Engineer: The target is a DUF3027 domain-containing protein from Actinomadura: MSFAAPRHARTTADEPMPTGERRSFLNELDAAVRRHGGMSCGVVPREGSPVLLVINAEVPRRSVEVSADFVDRCWWFTWAESGATIGTVDDVDGVADVVGRAVGVQRWVRP

The starting design is an 88-residue minibinder: SIRAYLYLFLRLLEYLIEDVKSPKKRKMYKEIYDELSKEASSPEEAAEALKRKLKKAKEKLKEFGVEVSFEEKKDGYPNLSIKIEDDQ

Predicted starting complex, target first:
Amino acid sequence: MSFAAPRHARTTADEPMPTGERRSFLNELDAAVRRHGGMSCGVVPREGSPVLLVINAEVPRRSVEVSADFVDRCWWFTWAESGATIGTVDDVDGVADVVGRAVGVQRWVRP
Amino acid sequence: SIRAYLYLFLRLLEYLIEDVKSPKKRKMYKEIYDELSKEASSPEEAAEALKRKLKKAKEKLKEFGVEVSFEEKKDGYPNLSIKIEDDQ
Repeated sequence: MSFAAPRHARTTADEPMPTGERRSFLNELDAAVRRHGGMSCGVVPREGSPVLLVINAEVPRRSVEVSADFVDRCWWFTWAESGATIGTVDDVDGVADVVGRAVGVQRWVRP
Repeated sequence: SIRAYLYLFLRLLEYLIEDVKSPKKRKMYKEIYDELSKEASSPEEAAEALKRKLKKAKEKLKEFGVEVSFEEKKDGYPNLSIKIEDDQ
């Protein structure tokens, strides 16, 4: 009998690392932002917590920071600066759309 | 283009300089930032020198726990993949 997965099953029954889930959600958003196009991004630390830094690839001074926070018993992506919610972690593509508009991605309507 | 990577790298460095707690790391990030900033102001004919400077900056950041990978997306936009160790 192979126990290739005991490390996963025996780590703990309680969830002591919300930061790990936060990073996982931000990584999913990172992937969705990259699929959207026109943006560059990366998960960076801010005061010991991960955030997704998103930069407009054509106008790099335009940037936003997105956090993942547990609000009202579910996970949300939030604007790191204000704490305002963007959308739930279940709607990564919708959130990536909002983020792209926030940094001014306009590749199909470019003047 | 290589200059798009330069601008993204400079934005990363601005972020690191503002957020980092260690004076030693902050000084190093500022030194890298200042050197690369000169290339942003210079004529673009120095593309190979810029590539070497970006590679050197990438290697130095890795020594300080910041991994940067250059990526090209299907749409041709340059991108940076960034991984930073928790203890900055």

How does it sit?

Analyst: All structures and outcomes here are computed predictions, not experimental findings. The binder's first helix lies across target V44, L53 and I55. Its second strand runs beside target S40 to P45, and E71 in its first strand forms a salt bridge with target R34.

Engineer: Call the best design so far the template. The first trial substitutes Y to T at position 77 of the binder.

Analyst: Y77 rests against target G38 and A57 and hydrogen-bonds to target E58. The variant ranks about the same, so the template stays. Its placement is too uncertain to interpret.

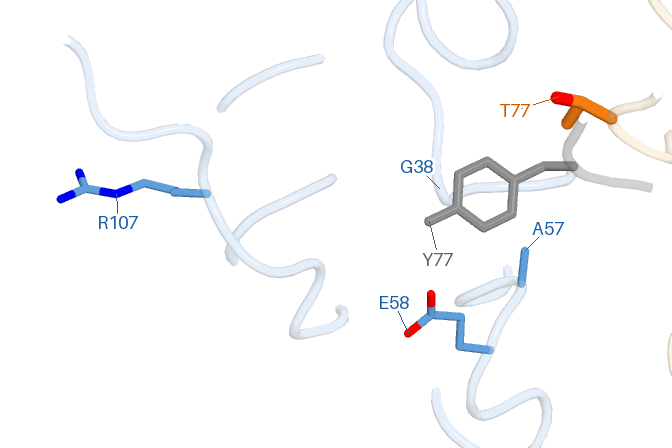
Y to T at position 77 near target G38, A57 and E58, with the old side chain gray, the new one orange and target residues blue. Here and below, any dashes link polar atoms that lie close in one sampled model; the description keeps to bonds found in a majority of the models.

Engineer: What about I to T at position 2 with N to H at position 79?

Analyst: I2 has no consistent target contact, while N79 touches target R34 and hydrogen-bonds to the target's C41 backbone. The pair ranks better and becomes the template. T2 also lacks consistent contact, while H79 stays against target R34 and bonds to the target's M39 backbone. Histidine seems the likelier contributor, but neither substitution is isolated.

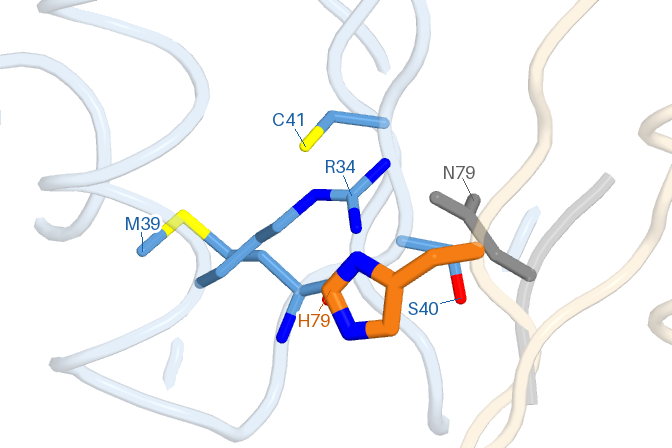
N to H at position 79, with target R34, M39 and C41.

Engineer: And L to M at position 12 with Y to W at position 77?

Analyst: L12 grazes target V44, and Y77 still meets target G38, A57 and E58. This is a poorer predicted binder and is dropped. With no reliable placement, the cause is unclear.

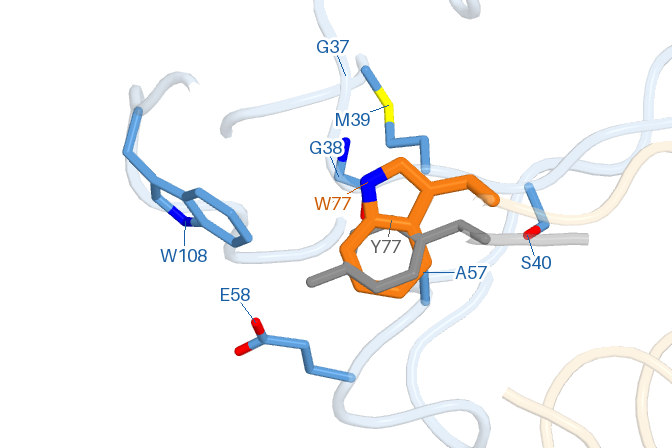
Y to W at position 77, with target G38, A57 and E58.

Engineer: Next come Y to M at position 15, P to A at position 78, L to I at position 80 and I to V at position 82.

Analyst: Y15 contacts target V44 and R46 and hydrogen-bonds to target E65. The backbones of P78 and L80 bond to target S40 and C41 respectively, and I82 brushes target V43 to P45. The combination ranks better, and all four carry forward.

M15 lies against target V44, R46, L53 and E65. A78 adds a backbone hydrogen bond with target C41, I80 keeps its own, and V82 settles against target V44 and P45. Binder E18 and D19 gain salt bridges with target R46, though some hydrogen bonds elsewhere disappear. Alanine has the backbone NH that proline lacks, which may improve strand pairing, but the credit belongs to the group.

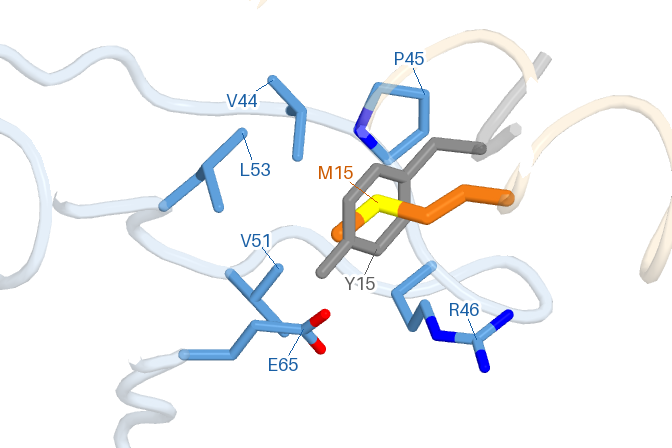
Y to M at position 15, with target V44, R46, L53 and E65.

Engineer: How about A to S at position 78 with H to F at position 79?

Analyst: A78 bonds through its backbone to target S40 and C41. H79 now hydrogen-bonds to target D30 and touches target R34 and C41. The variant ranks far worse and is discarded. Its position is unresolved, but phenylalanine cannot make histidine's side-chain hydrogen bond, which may contribute.

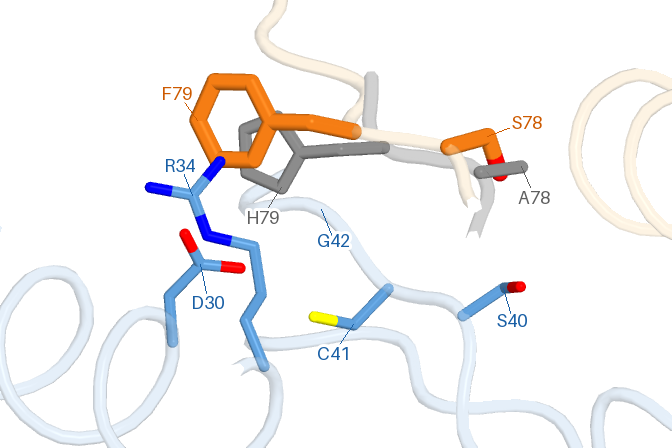
H to F at position 79 and A to S at position 78, overlaid on the template's pose near target D30, R34 and S40.

Engineer: What of D to S at position 19 with Y to W at position 77?

Analyst: D19 pairs with target R46 and bonds to the target's E47 backbone, while Y77 covers target G37 to M39 and A57. The result is a far poorer predicted binder, so the template holds. No dependable arrangement emerges; lost charge or added bulk could be responsible.

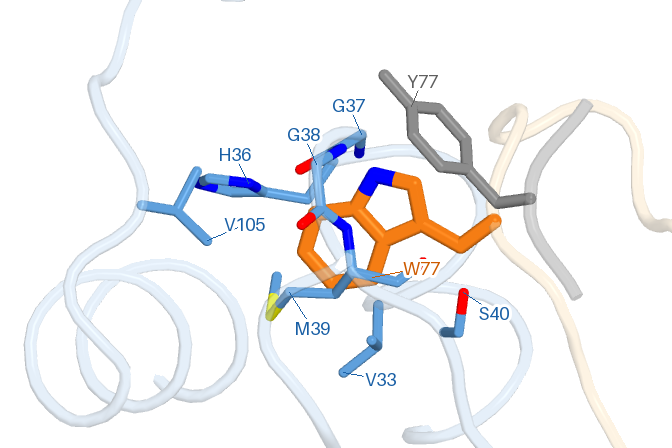
Y to W at position 77, overlaid on the template's pose near target G37, G38 and M39.

Engineer: And L to M at position 8 with M to Q at position 15?

Analyst: L8 touches target S40, C41, L53 and I55, and M15 spans target V44, R46, L53 and E65. This ranks far worse, and neither is kept. The new contacts are uncertain, though polar glutamine may suit that partly hydrophobic patch poorly.

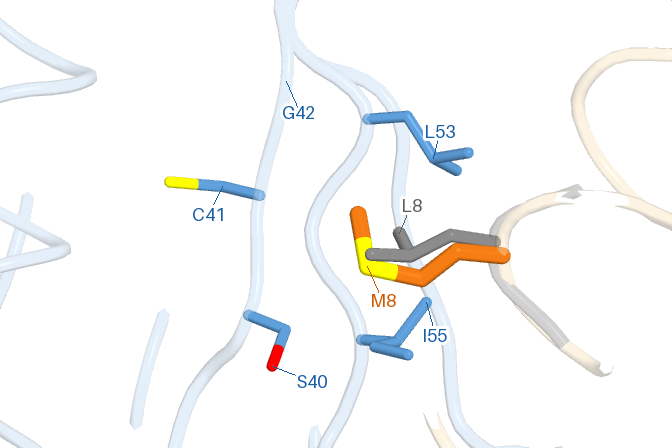
L to M at position 8, with target S40, L53 and I55.

Engineer: What does Y to T at position 77 do on the current template?

Analyst: Here Y77 lies over target G37 to M39 and A57, bonding to the target's G38 backbone. The substitution ranks better and is adopted. T77 contacts target G38, M39 and A57. Binder K73 gains a hydrogen bond to the target's R34 backbone, and binder D19 leaves the like-charged target E47. Threonine favors strands, which may help once the neighboring positions have changed. It made no appreciable difference earlier, so context matters.

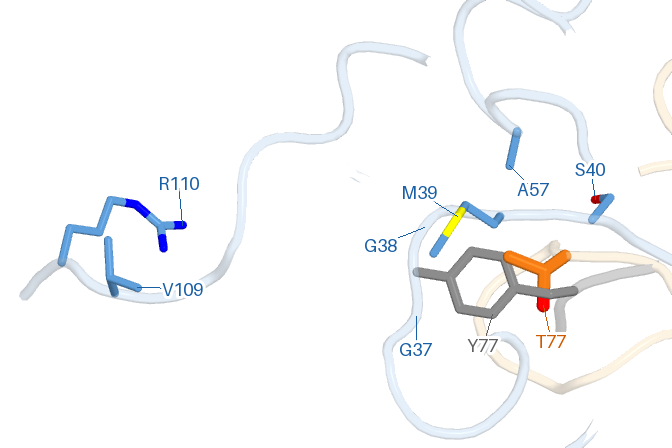
Y to T at position 77, with target G38, M39 and A57.

Engineer: Then A to P at position 78 with I to L at position 80?

Analyst: Both current residues pair with the target's C41 backbone. Restoring the originals ranks far worse and is rejected. The complex is poorly defined, but proline cannot donate alanine's backbone hydrogen bond, a plausible cost.

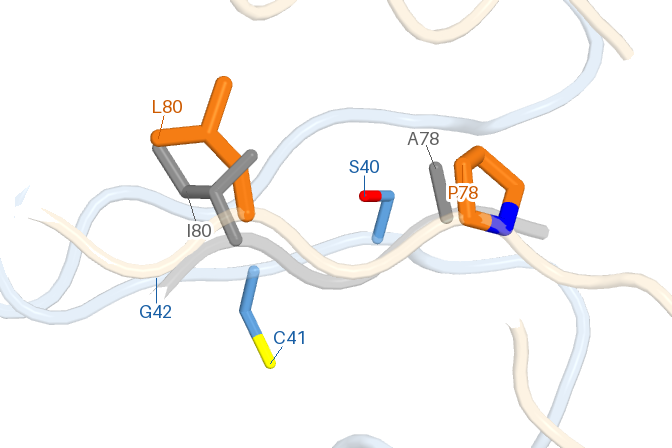
A to P at position 78 and I to L at position 80, with target S40, C41 and G42.

Engineer: What happens with V to G at position 82?

Analyst: V82 rests on target P45. Glycine gives a far poorer predicted binder, so valine stays. G82 gains a backbone hydrogen bond with target V43 but loses that packing. Binder M15 also loses target V51, and binder K21 its salt bridge with target E47. Lost packing and a floppier strand probably outweigh the new bond.

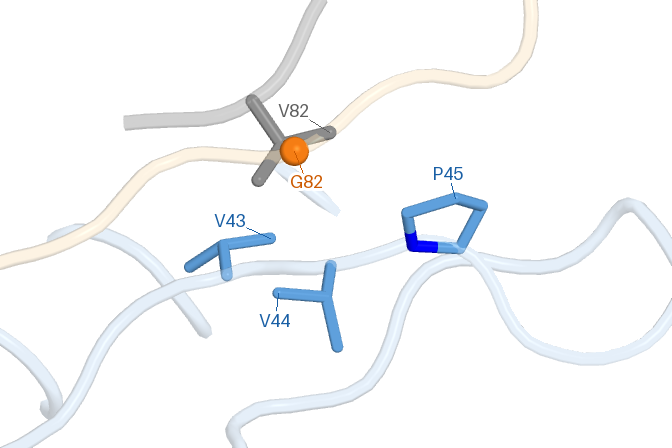
V to G at position 82, with target V43, V44 and P45.

Engineer: And D to A at position 19 with E to Y at position 71?

Analyst: D19 and E71 form salt bridges with target R46 and R34 respectively. The pair ranks far worse and is set aside. No trustworthy contacts emerge, but removing both acids likely weakens the charge match with those arginines.

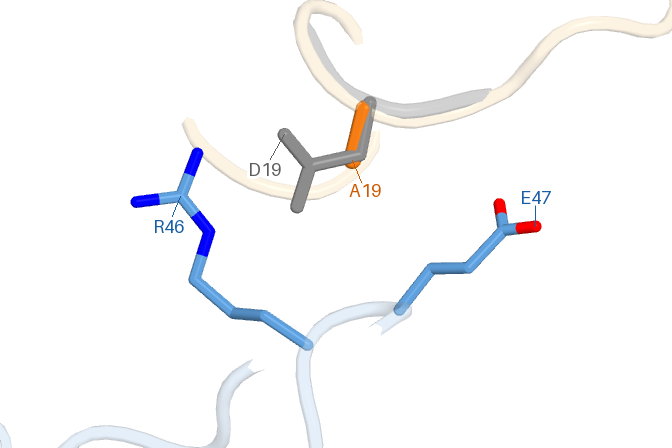
D to A at position 19, overlaid on the template's pose near target R46 and E47.

Engineer: How does A to Q at position 78 fare?

Analyst: A78 has its backbone bonds to target S40 and C41. Glutamine ranks far worse, so alanine remains. Those bonds survive, yet binder D19 and K21 lose their salt bridges and binder K73 its bond to target R34. The longer side chain may shift the binder; the local contacts do not explain the drop.

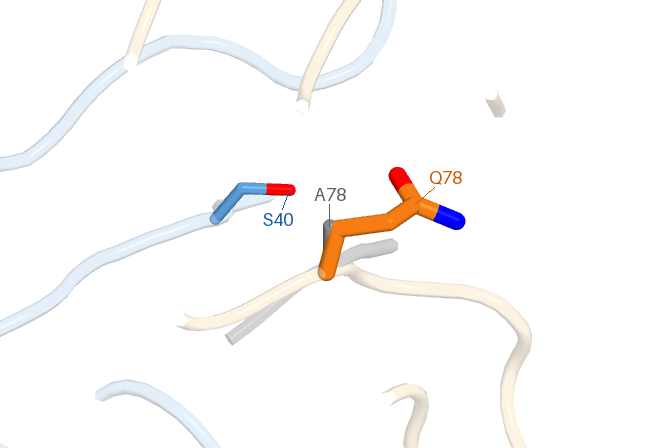
A to Q at position 78, with target S40.

Engineer: Now take Y to W at position 7, R to Q at position 11, L to K at position 12 and M to K at position 15.

Analyst: Y7 touches target P60, R11 meets target L53 and S63, L12 touches target V44, and M15 spans target V44, R46, V51, L53 and E65. This far poorer predicted binder is dropped. Its placement is uncertain, but lysines would plausibly be costly against hydrophobic residues and near target R46.

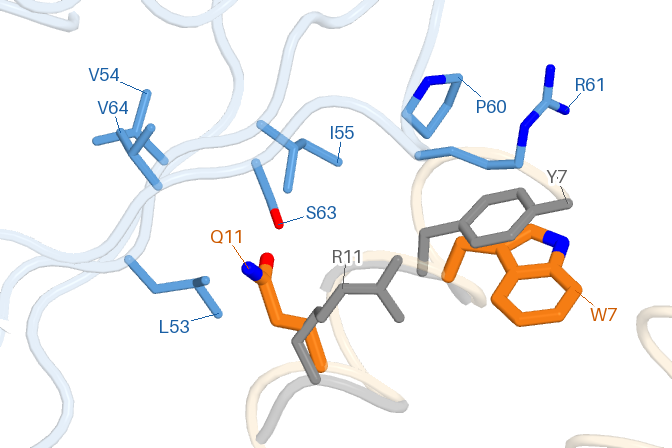
Y to W at position 7 and R to Q at position 11, overlaid on the template's pose near target L53, P60 and S63.

Engineer: What about A to L at position 78 with V to K at position 82?

Analyst: A78 bonds to target S40 and C41, and V82 sits against target P45. Together they rank far worse, leaving the template unchanged. Without a settled structure, crowding at 78 and misplaced charge at 82 are only possibilities.

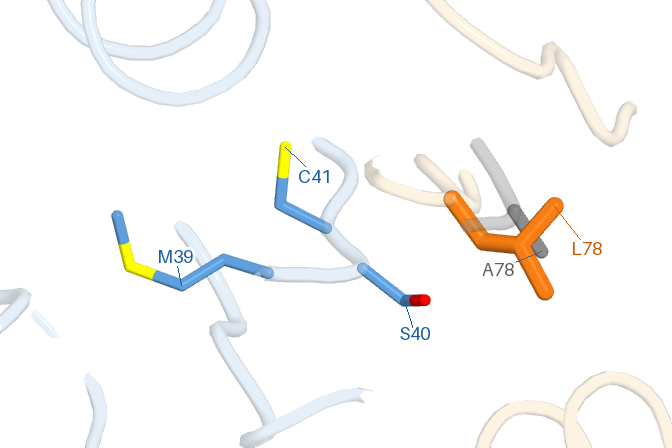
A to L at position 78, overlaid on the template's pose near target M39, S40 and C41.

Engineer: And E to V at position 71 with V to L at position 82?

Analyst: E71 pairs with target R34, and V82 contacts target P45. The variant ranks far worse and is not retained. It cannot be placed reliably, and either the missing charge or leucine's different shape could matter.

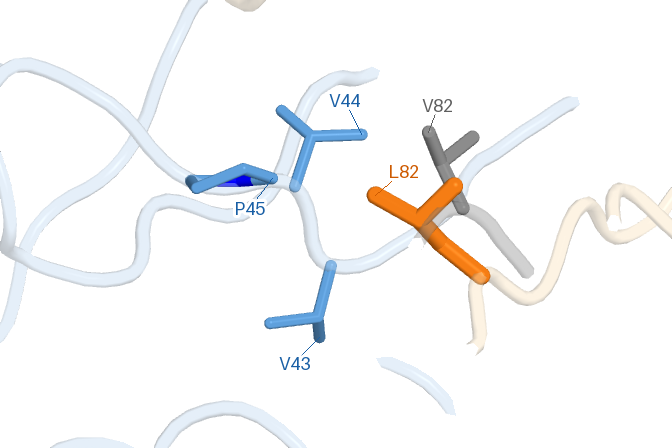
V to L at position 82, with target V43, V44 and P45.

Engineer: What follows from L to F at position 8 with K to E at position 83?

Analyst: L8 contacts target S40, C41, L53 and I55, while K83 skims target P45. This is a better predicted binder and becomes the template. F8 keeps target L53 and I55, E83 has no persistent target contact, and binder K21 and E71 lose their salt bridges. The aromatic ring may fit the hydrophobic surface well, though the charge reversal could also contribute.

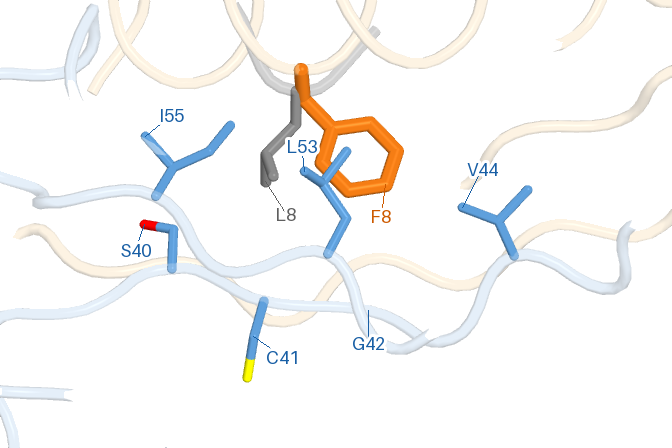
L to F at position 8, with target S40, C41, L53 and I55.

Engineer: Which design is best overall?

Analyst: That latest template, which ranks far better than the start and has a confidently predicted interface. It carries T2, F8, M15, T77, A78, H79, I80, V82 and E83.

Its sequence is: STRAYLYFFLRLLEMLIEDVKSPKKRKMYKEIYDELSKEASSPEEAAEALKRKLKKAKEKLKEFGVEVSFEEKKDGTAHISVEIEDDQ

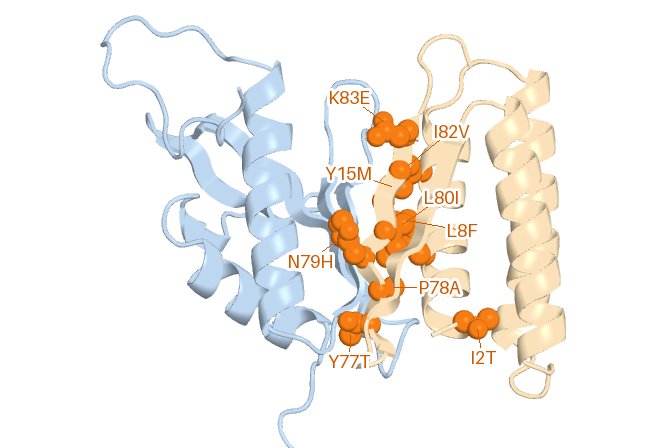
The final complex, with the target pale blue, the binder pale orange and side chains that differ from the start as orange spheres.

Engineer: So what does this target want from a binder?

Analyst: The predictions favor a largely hydrophobic helix face: Y7 on target P60 and R61, and F8, L12 and M15 across target V44, V51, L53 and I55. Beside them, acidic E18 and D19 pair with target R46.

They also favor a strand whose backbone pairs with target C41 at binder positions 78 and 80. Along it sit compact threonine at 77, small alanine at 78, histidine at 79 hydrogen-bonding to target D30, and valine at 82 against target P45.

Single substitutions argue most directly against glutamine at 78 and glycine at 82. Combined trials more tentatively disfavor proline, serine or leucine at 78, tryptophan at 77, lysine or leucine at 82, polar or charged replacements at 12 and 15, and losing the acid at 19.